The target is a GAF domain-containing protein from Pseudomonadota, and the sequence used here may be just one domain of it. The binding site is a mostly helical surface, rich in leucine and alanine, with some polar and charged side chains among them. All binding effects and structures described here come from computation rather than measurement.

Target sequence: MTANALLLNALLPLVAELSSQLPETERYRRLLAALRTVLPADAAALLRCERGADGSDWLRPLAIDGLSPDTLGRRFRLREHPRFAALLAAGQALRFPSDSPLPDPYDGLVAHHSGAPLPVHDCMGCVLQVDGQPWGLLTLDALQPGSFAGDAPLAALQAFSNLAAATVATAARLRQLEQSVHNERQRAEHFRRHAPLAAPRLLVHSSAMRA

Starting design, a 94-residue minibinder: DDDDDDIMEKIIKVFVKELRDFIEDVIRRFKEYYDEDDEEFRRVFKILKRLENLLEYALDNGDYRSFLDYLEDLEDSDEFARLLRYLRRFRRRR

The two are predicted to dock like this:
């Protein structure tokens, strides 16, 4: 109804489709660069929620900015990182100011402080929900305490995270449609190859397409 | 609230810039595979160039009306669905 809502509805399918034309790592790197344009920070990360074979919950970095490069090779067990757990539980943007009692999962991983304990700093993050389920997290760290003070940084992070999640959701739907069309073409090709000469033609069954 | 609207406008501008950058990247890739004899390729290329130009205007002027009007025209004519379908096929060619 609003001009902003109309613009967003028009943008999302294009952003989702065009971003999928790029390698996955470049897509997520650009997302973080865009985030840091809106919210200056010393470090940023996008993490994906994953479930291990044993049922354990993990967060795997998909993209980082301002963190040690070896961060991309790590996985963070949710049970060991209370800040990540709080973000998932809250379902909204949260700030962890310098006096937060919860340990920062990136201790020793912020660039220019690699291998050293983090000094007093400021942090915030937000869950990205897709179809009502946690998909991942966006996080920001700033080495200056108070960098995220006030309501504006959290509101900006929440709004950005909602749009990022909508982009991910739209991209996921487009990929599902693409796979369903591919599967129907393969089924049709297999049936055509094996169809009896006298048999009536069968319509391609669309039940392989899932929303 | 006026503060929330200002924040949303800043974030939308960032997403519009990303969209323009994505379109530029796709156009560059199209030029690598350019085929003047492929009518569908030419139509999609023209649409992408038009979108790029409209987004540049919108970013320069803070005015998205022409961009939105063009998208509505594309949706009304089924050209939007054709664009998305072509882009999905083009991605697979890699």
């Amino acid at each position: 109804m609003t001009a902003n809502a109309l613009l967003l509805n028009a943008l999302l399918p294009l952003v989702a489709e065009l971003s999928s034309q790029l390698p996955e790592t470049e897509r997520y790197r650009r997302l973080l660069a865009a985030l840091r344009t809106v919210l200056p920070a010393d470090a940023a990360a996008l993490l994906r929620c994953e479930r291990g074979a044993d049922g354990s919950d993990w967060l795997r970095p998909l993209a980082i900015d301002g963190l040690s490069p070896d961060t991309l090779g790590r996985r963070f067990r949710l049970r060991e990182h209370p800040r990540f757990a709080a973000l998932l539980a809250a379902g909204q943007a949260l700030r962890f100011p310098s006096d937060s009692p919860l340990p920062d999962p990136y201790d020793g991983l912020v660039a220019h402080h690699s291998g050293a304990p983090l000094p007093v700093h400021d942090c915030m993050g937000c869950v990205l929900q897709v179809d009502g389920q946690p998909w991942g997290l966006l996080t920001l760290d700033a080495l200056q305490p108070g960098s995220f003070a006030g309501d504006a940084p959290l509101a900006a992070l929440q709004a950005f995270s909602n749009l990022a999640a909508a982009t991910v959701a739209t991209a996921a739907r487009l990929r599902q449609l693409e796979q369903s069309v591919h599967n129907e073409r393969q089924r049709a090709e297999h049936f055509r190859r094996h169809a009896p000469l006298a048999a009536p033609r069968l319509l391609v069954h669309s039940s392989a397409m899932r929303a | 609230d006026d503060d929330d609207d200002d924040i949303m406008e800043k974030i939308i501008k960032v997403f519009v810039k990303e969209l323009r950058d994505f379109i530029e990247d796709v156009i560059r890739r199209f030029k690598e595979y350019y085929d003047e004899d492929d009518e569908e390729f030419r139509r999609v290329f023209k649409i992408l160039k038009r979108l790029e130009n409209l987004l540049e205007y919108a970013l320069d002027n803070g005015d998205y009306r022409s961009f939105l009007d063009y998208l509505e025209d594309l949706e009304d004519s089924d050209e939007f669905a054709r664009l998305l379908r072509y882009l999905r096929r083009f991605r697979r060619r890699r």

The binder meets the target through its first, third and fourth helices. Every swap is made in the binder and compared with the current lead, which at first is the starting design.

We begin with M8V, in the first helix, where the methionine rests against the target's N4. The variant's predicted binding is weaker than that of the current lead. It has no reliable pose, so there are no new contacts to read. Valine is shorter and branches close to the backbone, which may suit this helical position poorly.

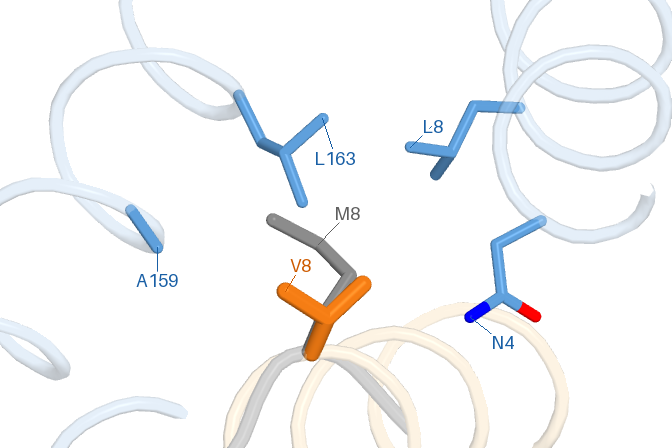
M8V beside the target's N4, L8, A159 and L163, with the old side chain in gray, the new one in orange and target residues in blue. In every panel, a dashed line is a polar contact in that particular model; the text goes by what most predictions agree on, which may be fewer bonds.

Next comes I7V/Y64A. The binder's I7 lies against the target's A152, A155 and A156, while Y64, in the third helix, covers the target's L7. With these swaps, predicted affinity falls sharply, and the binder cannot be placed with confidence. Both remove hydrophobic bulk, which probably leaves the surfaces less well matched, though we cannot divide the blame.

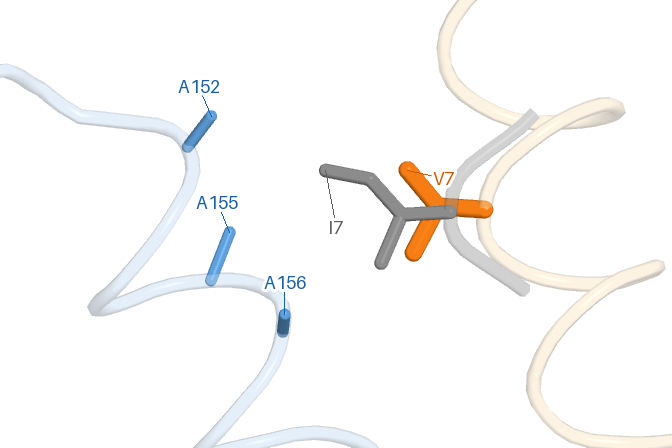
I7V, laid onto the earlier design's pose, with the target's A152, A155 and A156.

D21E lengthens an acidic side chain in the first helix that only grazes the target's R30. It leaves the modelled hold about as it was, so the lead stays. The glutamate also just brushes R30, suggesting that the extra reach buys little.

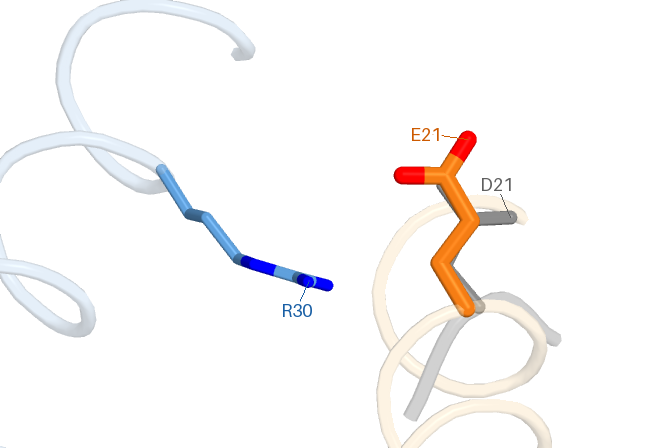
D21E with the target's R30.

In the fourth helix, L87F replaces a leucine that has a backbone hydrogen bond with the target's Q21. Binding is predicted to be weaker than the lead's, and no dependable pose emerges. A backbone bond does not itself require leucine, so the trouble may lie in fitting a larger, rigid ring here.

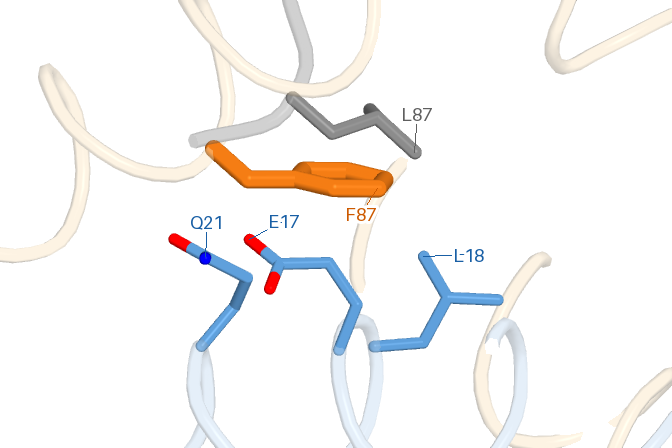
L87F with the target's E17, L18 and Q21.

V16A/D21M changes a first-helix valine that sits against the target's L11, along with the aspartate at the fringe of the target's R30. Computed affinity holds roughly steady, and neither swap is kept. The alanine scarcely reaches L11, and the methionine only skims R30. Meanwhile the binder's F15 picks up the target's L12 and V15, perhaps offsetting the lost packing.

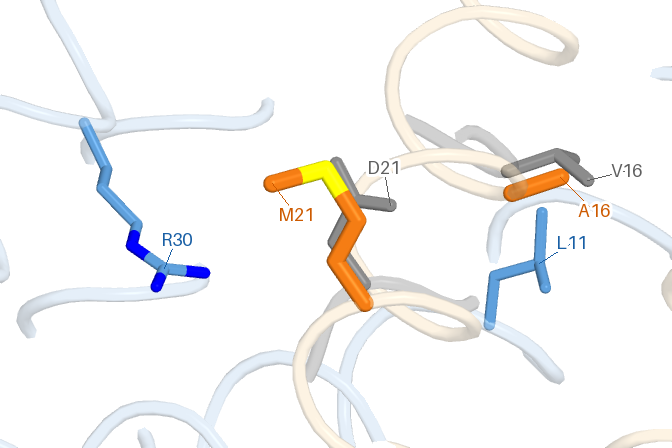
V16A/D21M with the target's L11 and R30.

I11E/D25E alters two more first-helix positions. The binder's I11 nestles among the target's V38, A156, A159, F160 and L163, and D25 forms a salt bridge with the target's R30. The pair leaves the predicted hold far looser, with no trustworthy pose. I11E is the likelier cause, since burying a charge among nonpolar groups is costly whereas D25E preserves the existing charge, but neither is tested alone.

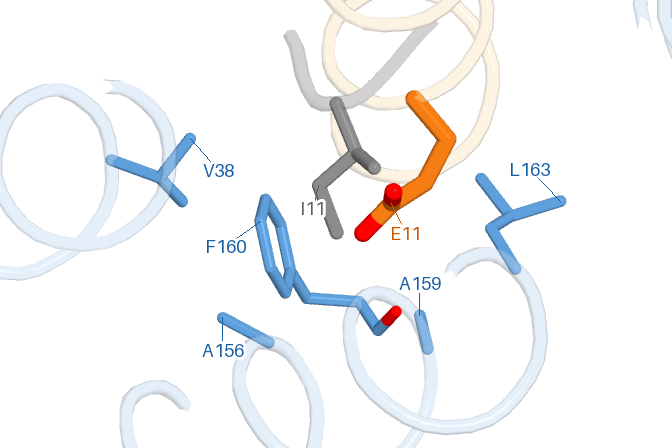
I11E, laid onto the earlier design's pose, with the target's V38, A156, A159, F160 and L163.

One helical turn from I11, F15D replaces a ring that presses on the target's F160 and L163. Predicted binding is much weaker than the lead's, and the complex has no convincing arrangement. This single swap shows that the position matters. Aspartate probably both leaves a cavity and gives up its surrounding water without finding a charged partner.

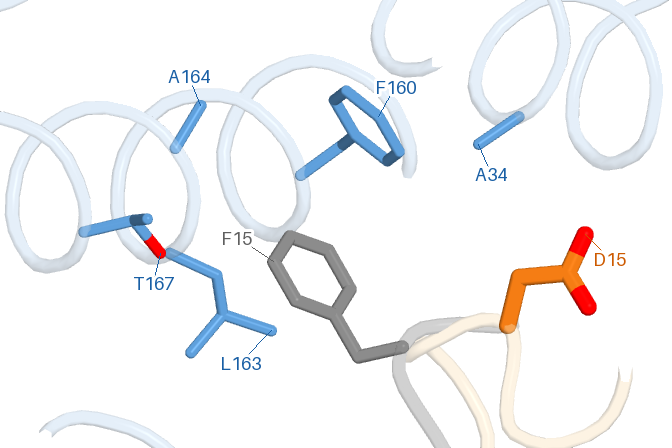
F15D, laid onto the earlier design's pose, with the target's A34, F160, L163, A164 and T167.

R65D reverses the charge of a third-helix residue that has no lasting contact with the target. Predicted affinity rises, and this variant becomes the current lead. The aspartate makes no stable contact either, so the contacts do not explain the gain. A change in overall charge or within the binder's own fold is possible.

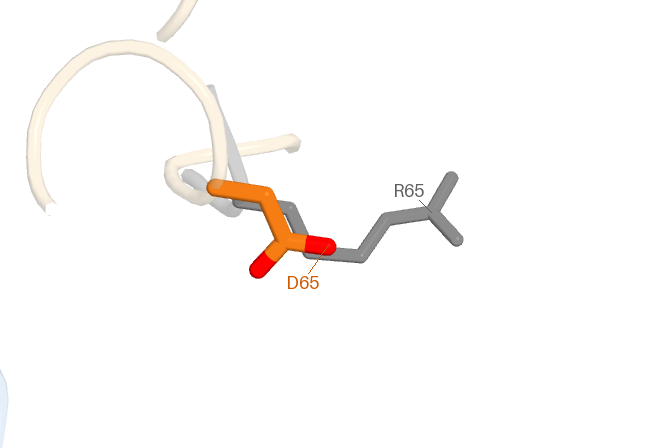
R65D, with no target residue near enough to be drawn.

F80Y adds a hydroxyl to a fourth-helix ring that leans on the target's P13 and L14. It leaves the computed hold tighter, and the lead now carries R65D/F80Y. The tyrosine keeps L14 but no longer packs against P13. A ring with a polar tip may suit a partly exposed spot, although no new hydrogen bond to the target appears.

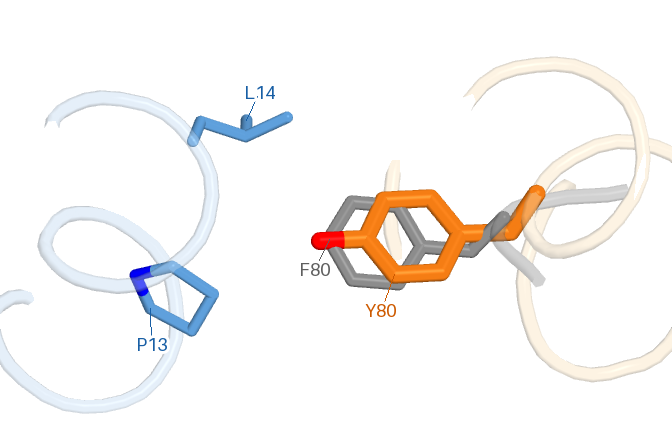
F80Y with the target's P13 and L14.

Then comes D25Y/E75K. In the current lead, the binder's D25 touches the target's L22 and pairs with its R30, while E75, in the third helix, has no persistent contact. Predicted binding is stronger than the lead's, and both swaps are carried forward. The tyrosine lies against the target's Q21 and L22, and the binder's D21 takes over the salt bridge to R30. The lysine makes no regular contact. Added ring packing is a plausible reason, but E75K may also contribute.

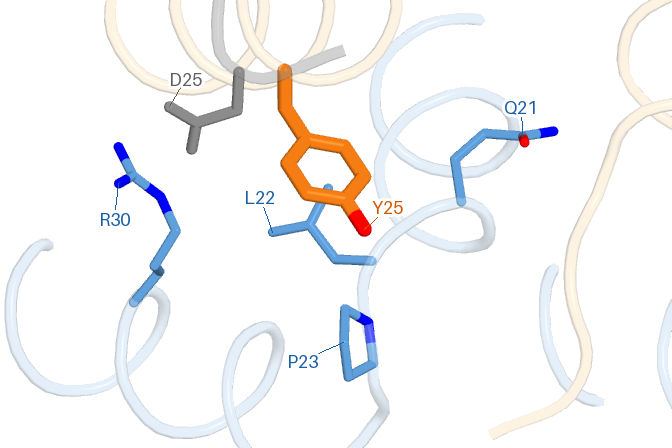
D25Y with the target's Q21, L22, P23 and R30.

D21E returns in a new setting, since the aspartate now forms that salt bridge with the target's R30. Modelled affinity stays about level, and the lead is unchanged. Glutamate makes the same bridge, so the long, flexible arginine can apparently accommodate either acid.

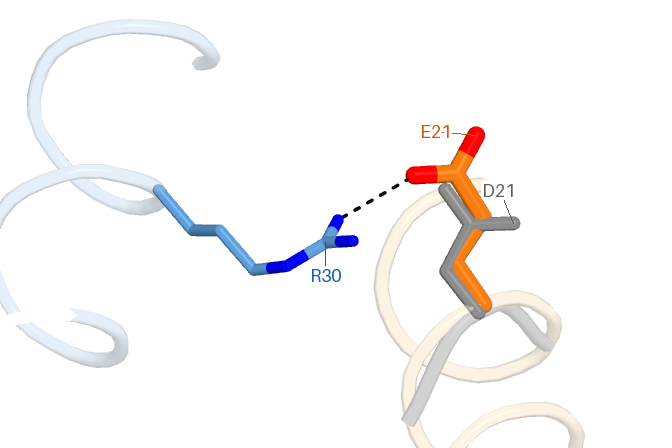
D21E with the target's R30.

M8E puts a charge in place of a methionine that, in this lead, only lightly touches the target's N4, L8 and A159. It leaves the predicted hold much looser and is dropped. The glutamate packs against N4, while the binder's L19 loses the target's L18 and its F67 trades the target's L14 for L11. A charge near nonpolar residues might unsettle the interface, but these shifts do not clearly account for so large a loss.

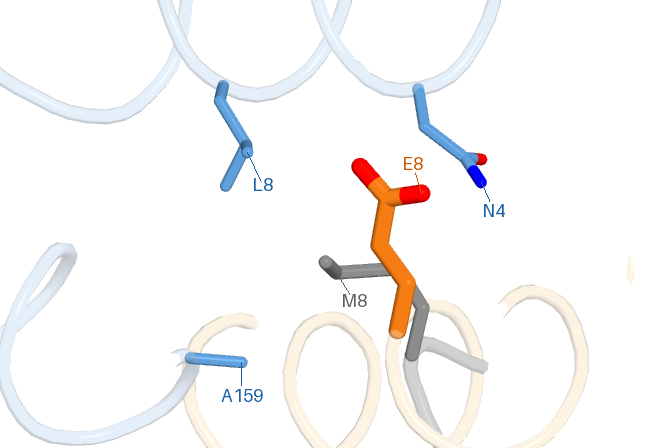
M8E with the target's N4, L8 and A159.

F22A/K46R pairs a first-helix swap with one in the second helix. The binder's F22 spreads across the target's L18, S19, L22 and R30, whereas K46 has no consistent contact. The variant's computed binding is stronger than the lead's, so it takes over. The alanine retains only L18, and the arginine stays out of steady contact. The binder's F15 gains the target's A164, while its E18 and D21 lose their salt bridges to R30. Removing the ring may let the helix settle better, though the effect cannot be separated from that of K46R.

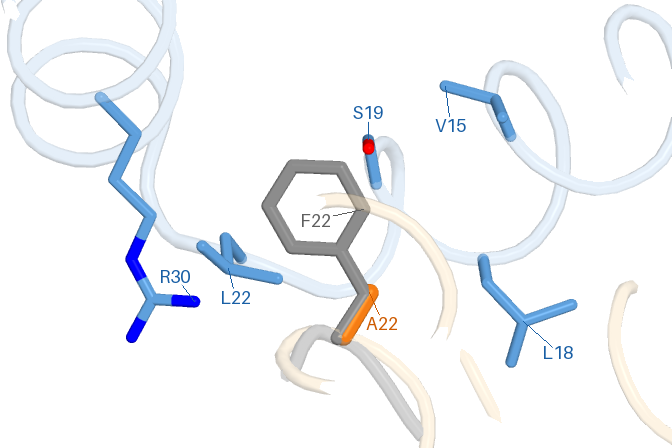
F22A with the target's V15, L18, S19, L22 and R30.

D4P/L68G changes an aspartate in the binder's opening loop, with no settled contact, and a third-helix leucine that rests on the target's L7. Predicted affinity falls, and the lead stands. The proline makes no lasting contact, and the glycine hardly reaches L7. The binder's F67 and L71 both lose the target's L14, despite new first-helix contacts with the target's T37 and V38. Glycine removes a side chain and tends to destabilize helices, making it the likelier culprit, although D4P is not cleared.

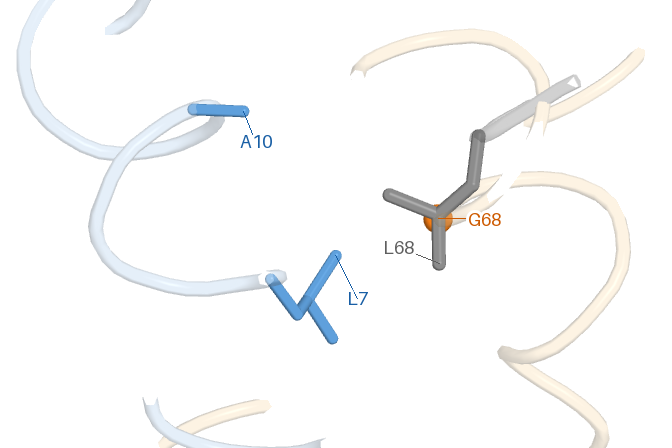
L68G with the target's L7 and A10.

M8E is tried again, now on the lead containing F22A/K46R, where the methionine still just grazes the target's N4, L8 and A159. It leaves the modelled hold about as it was and is not adopted. The glutamate packs against N4 and this time also hydrogen-bonds to it, which may offset the cost of the charge. That explanation is tentative, but the contrast with the earlier M8E variant warns that a swap's predicted effect can depend on the rest of the design.

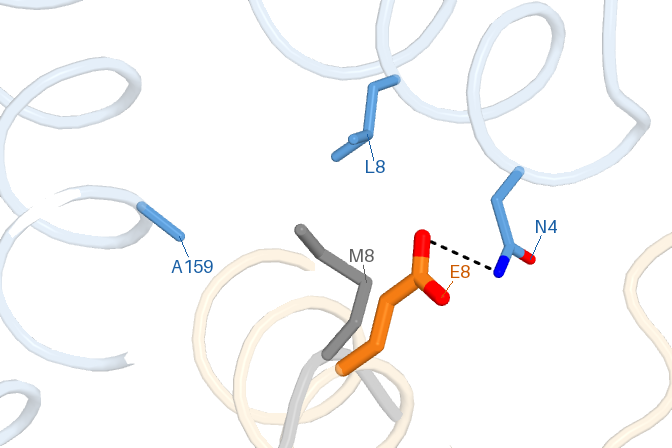
M8E with the target's N4, L8 and A159.

The best design overall carries F22A/D25Y/K46R/R65D/E75K/F80Y. It is predicted to bind far better than the starting design, and its interface is modelled with confidence.

Final design: DDDDDDIMEKIIKVFVKELRDAIEYVIRRFKEYYDEDDEEFRRVFRILKRLENLLEYALDNGDYDSFLDYLEDLKDSDEYARLLRYLRRFRRRR

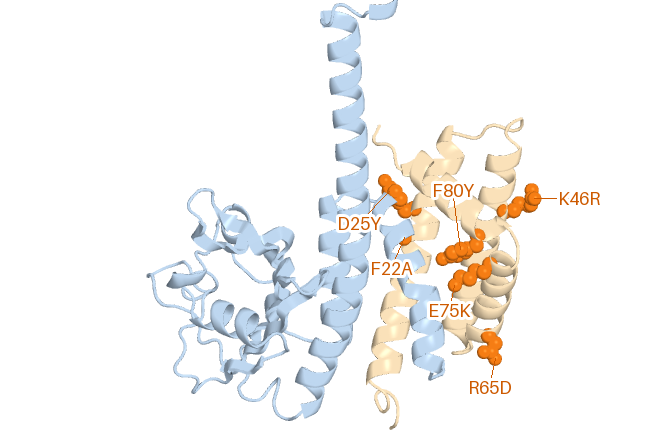
The whole final complex, with the target in pale blue, the binder in pale orange and side chains that differ from the start as orange spheres.

For this target, the predictions favor a hydrophobic face on the binder's first helix. Its I11 fits among the target's V38, A156, A159 and F160, and its F15 reaches the target's L31, F160, L163, A164 and T167. Keep both large and nonpolar, as variants with an acid at either fare very poorly. The binder's I12, V14, L19 and I23 extend this face, though they are never varied. Hydrophobic bulk also seems worth keeping at binder position 7, against the target's A156, and at 64 and 68, over the target's L7, with the caution that this evidence comes from paired swaps.

Around that core, the predictions favor tyrosine at binder position 80, against the target's L14, leucine over phenylalanine at 87, and methionine at 8, where valine loses and glutamate at best breaks even. Aspartate at 65 helps without touching the target. Alanine at 22 and tyrosine at 25, near the target's L18 and L22, each succeed alongside a second swap. The binder's R88 and R91 form salt bridges with the target's E17 and E178, although their worth is untested, while position 21 is tolerant and a bridge to the target's R30 appears dispensable. Above all, the predictions favor keeping charge out of the hydrophobic core and avoiding gaps in the packing over the target's L7 and L14.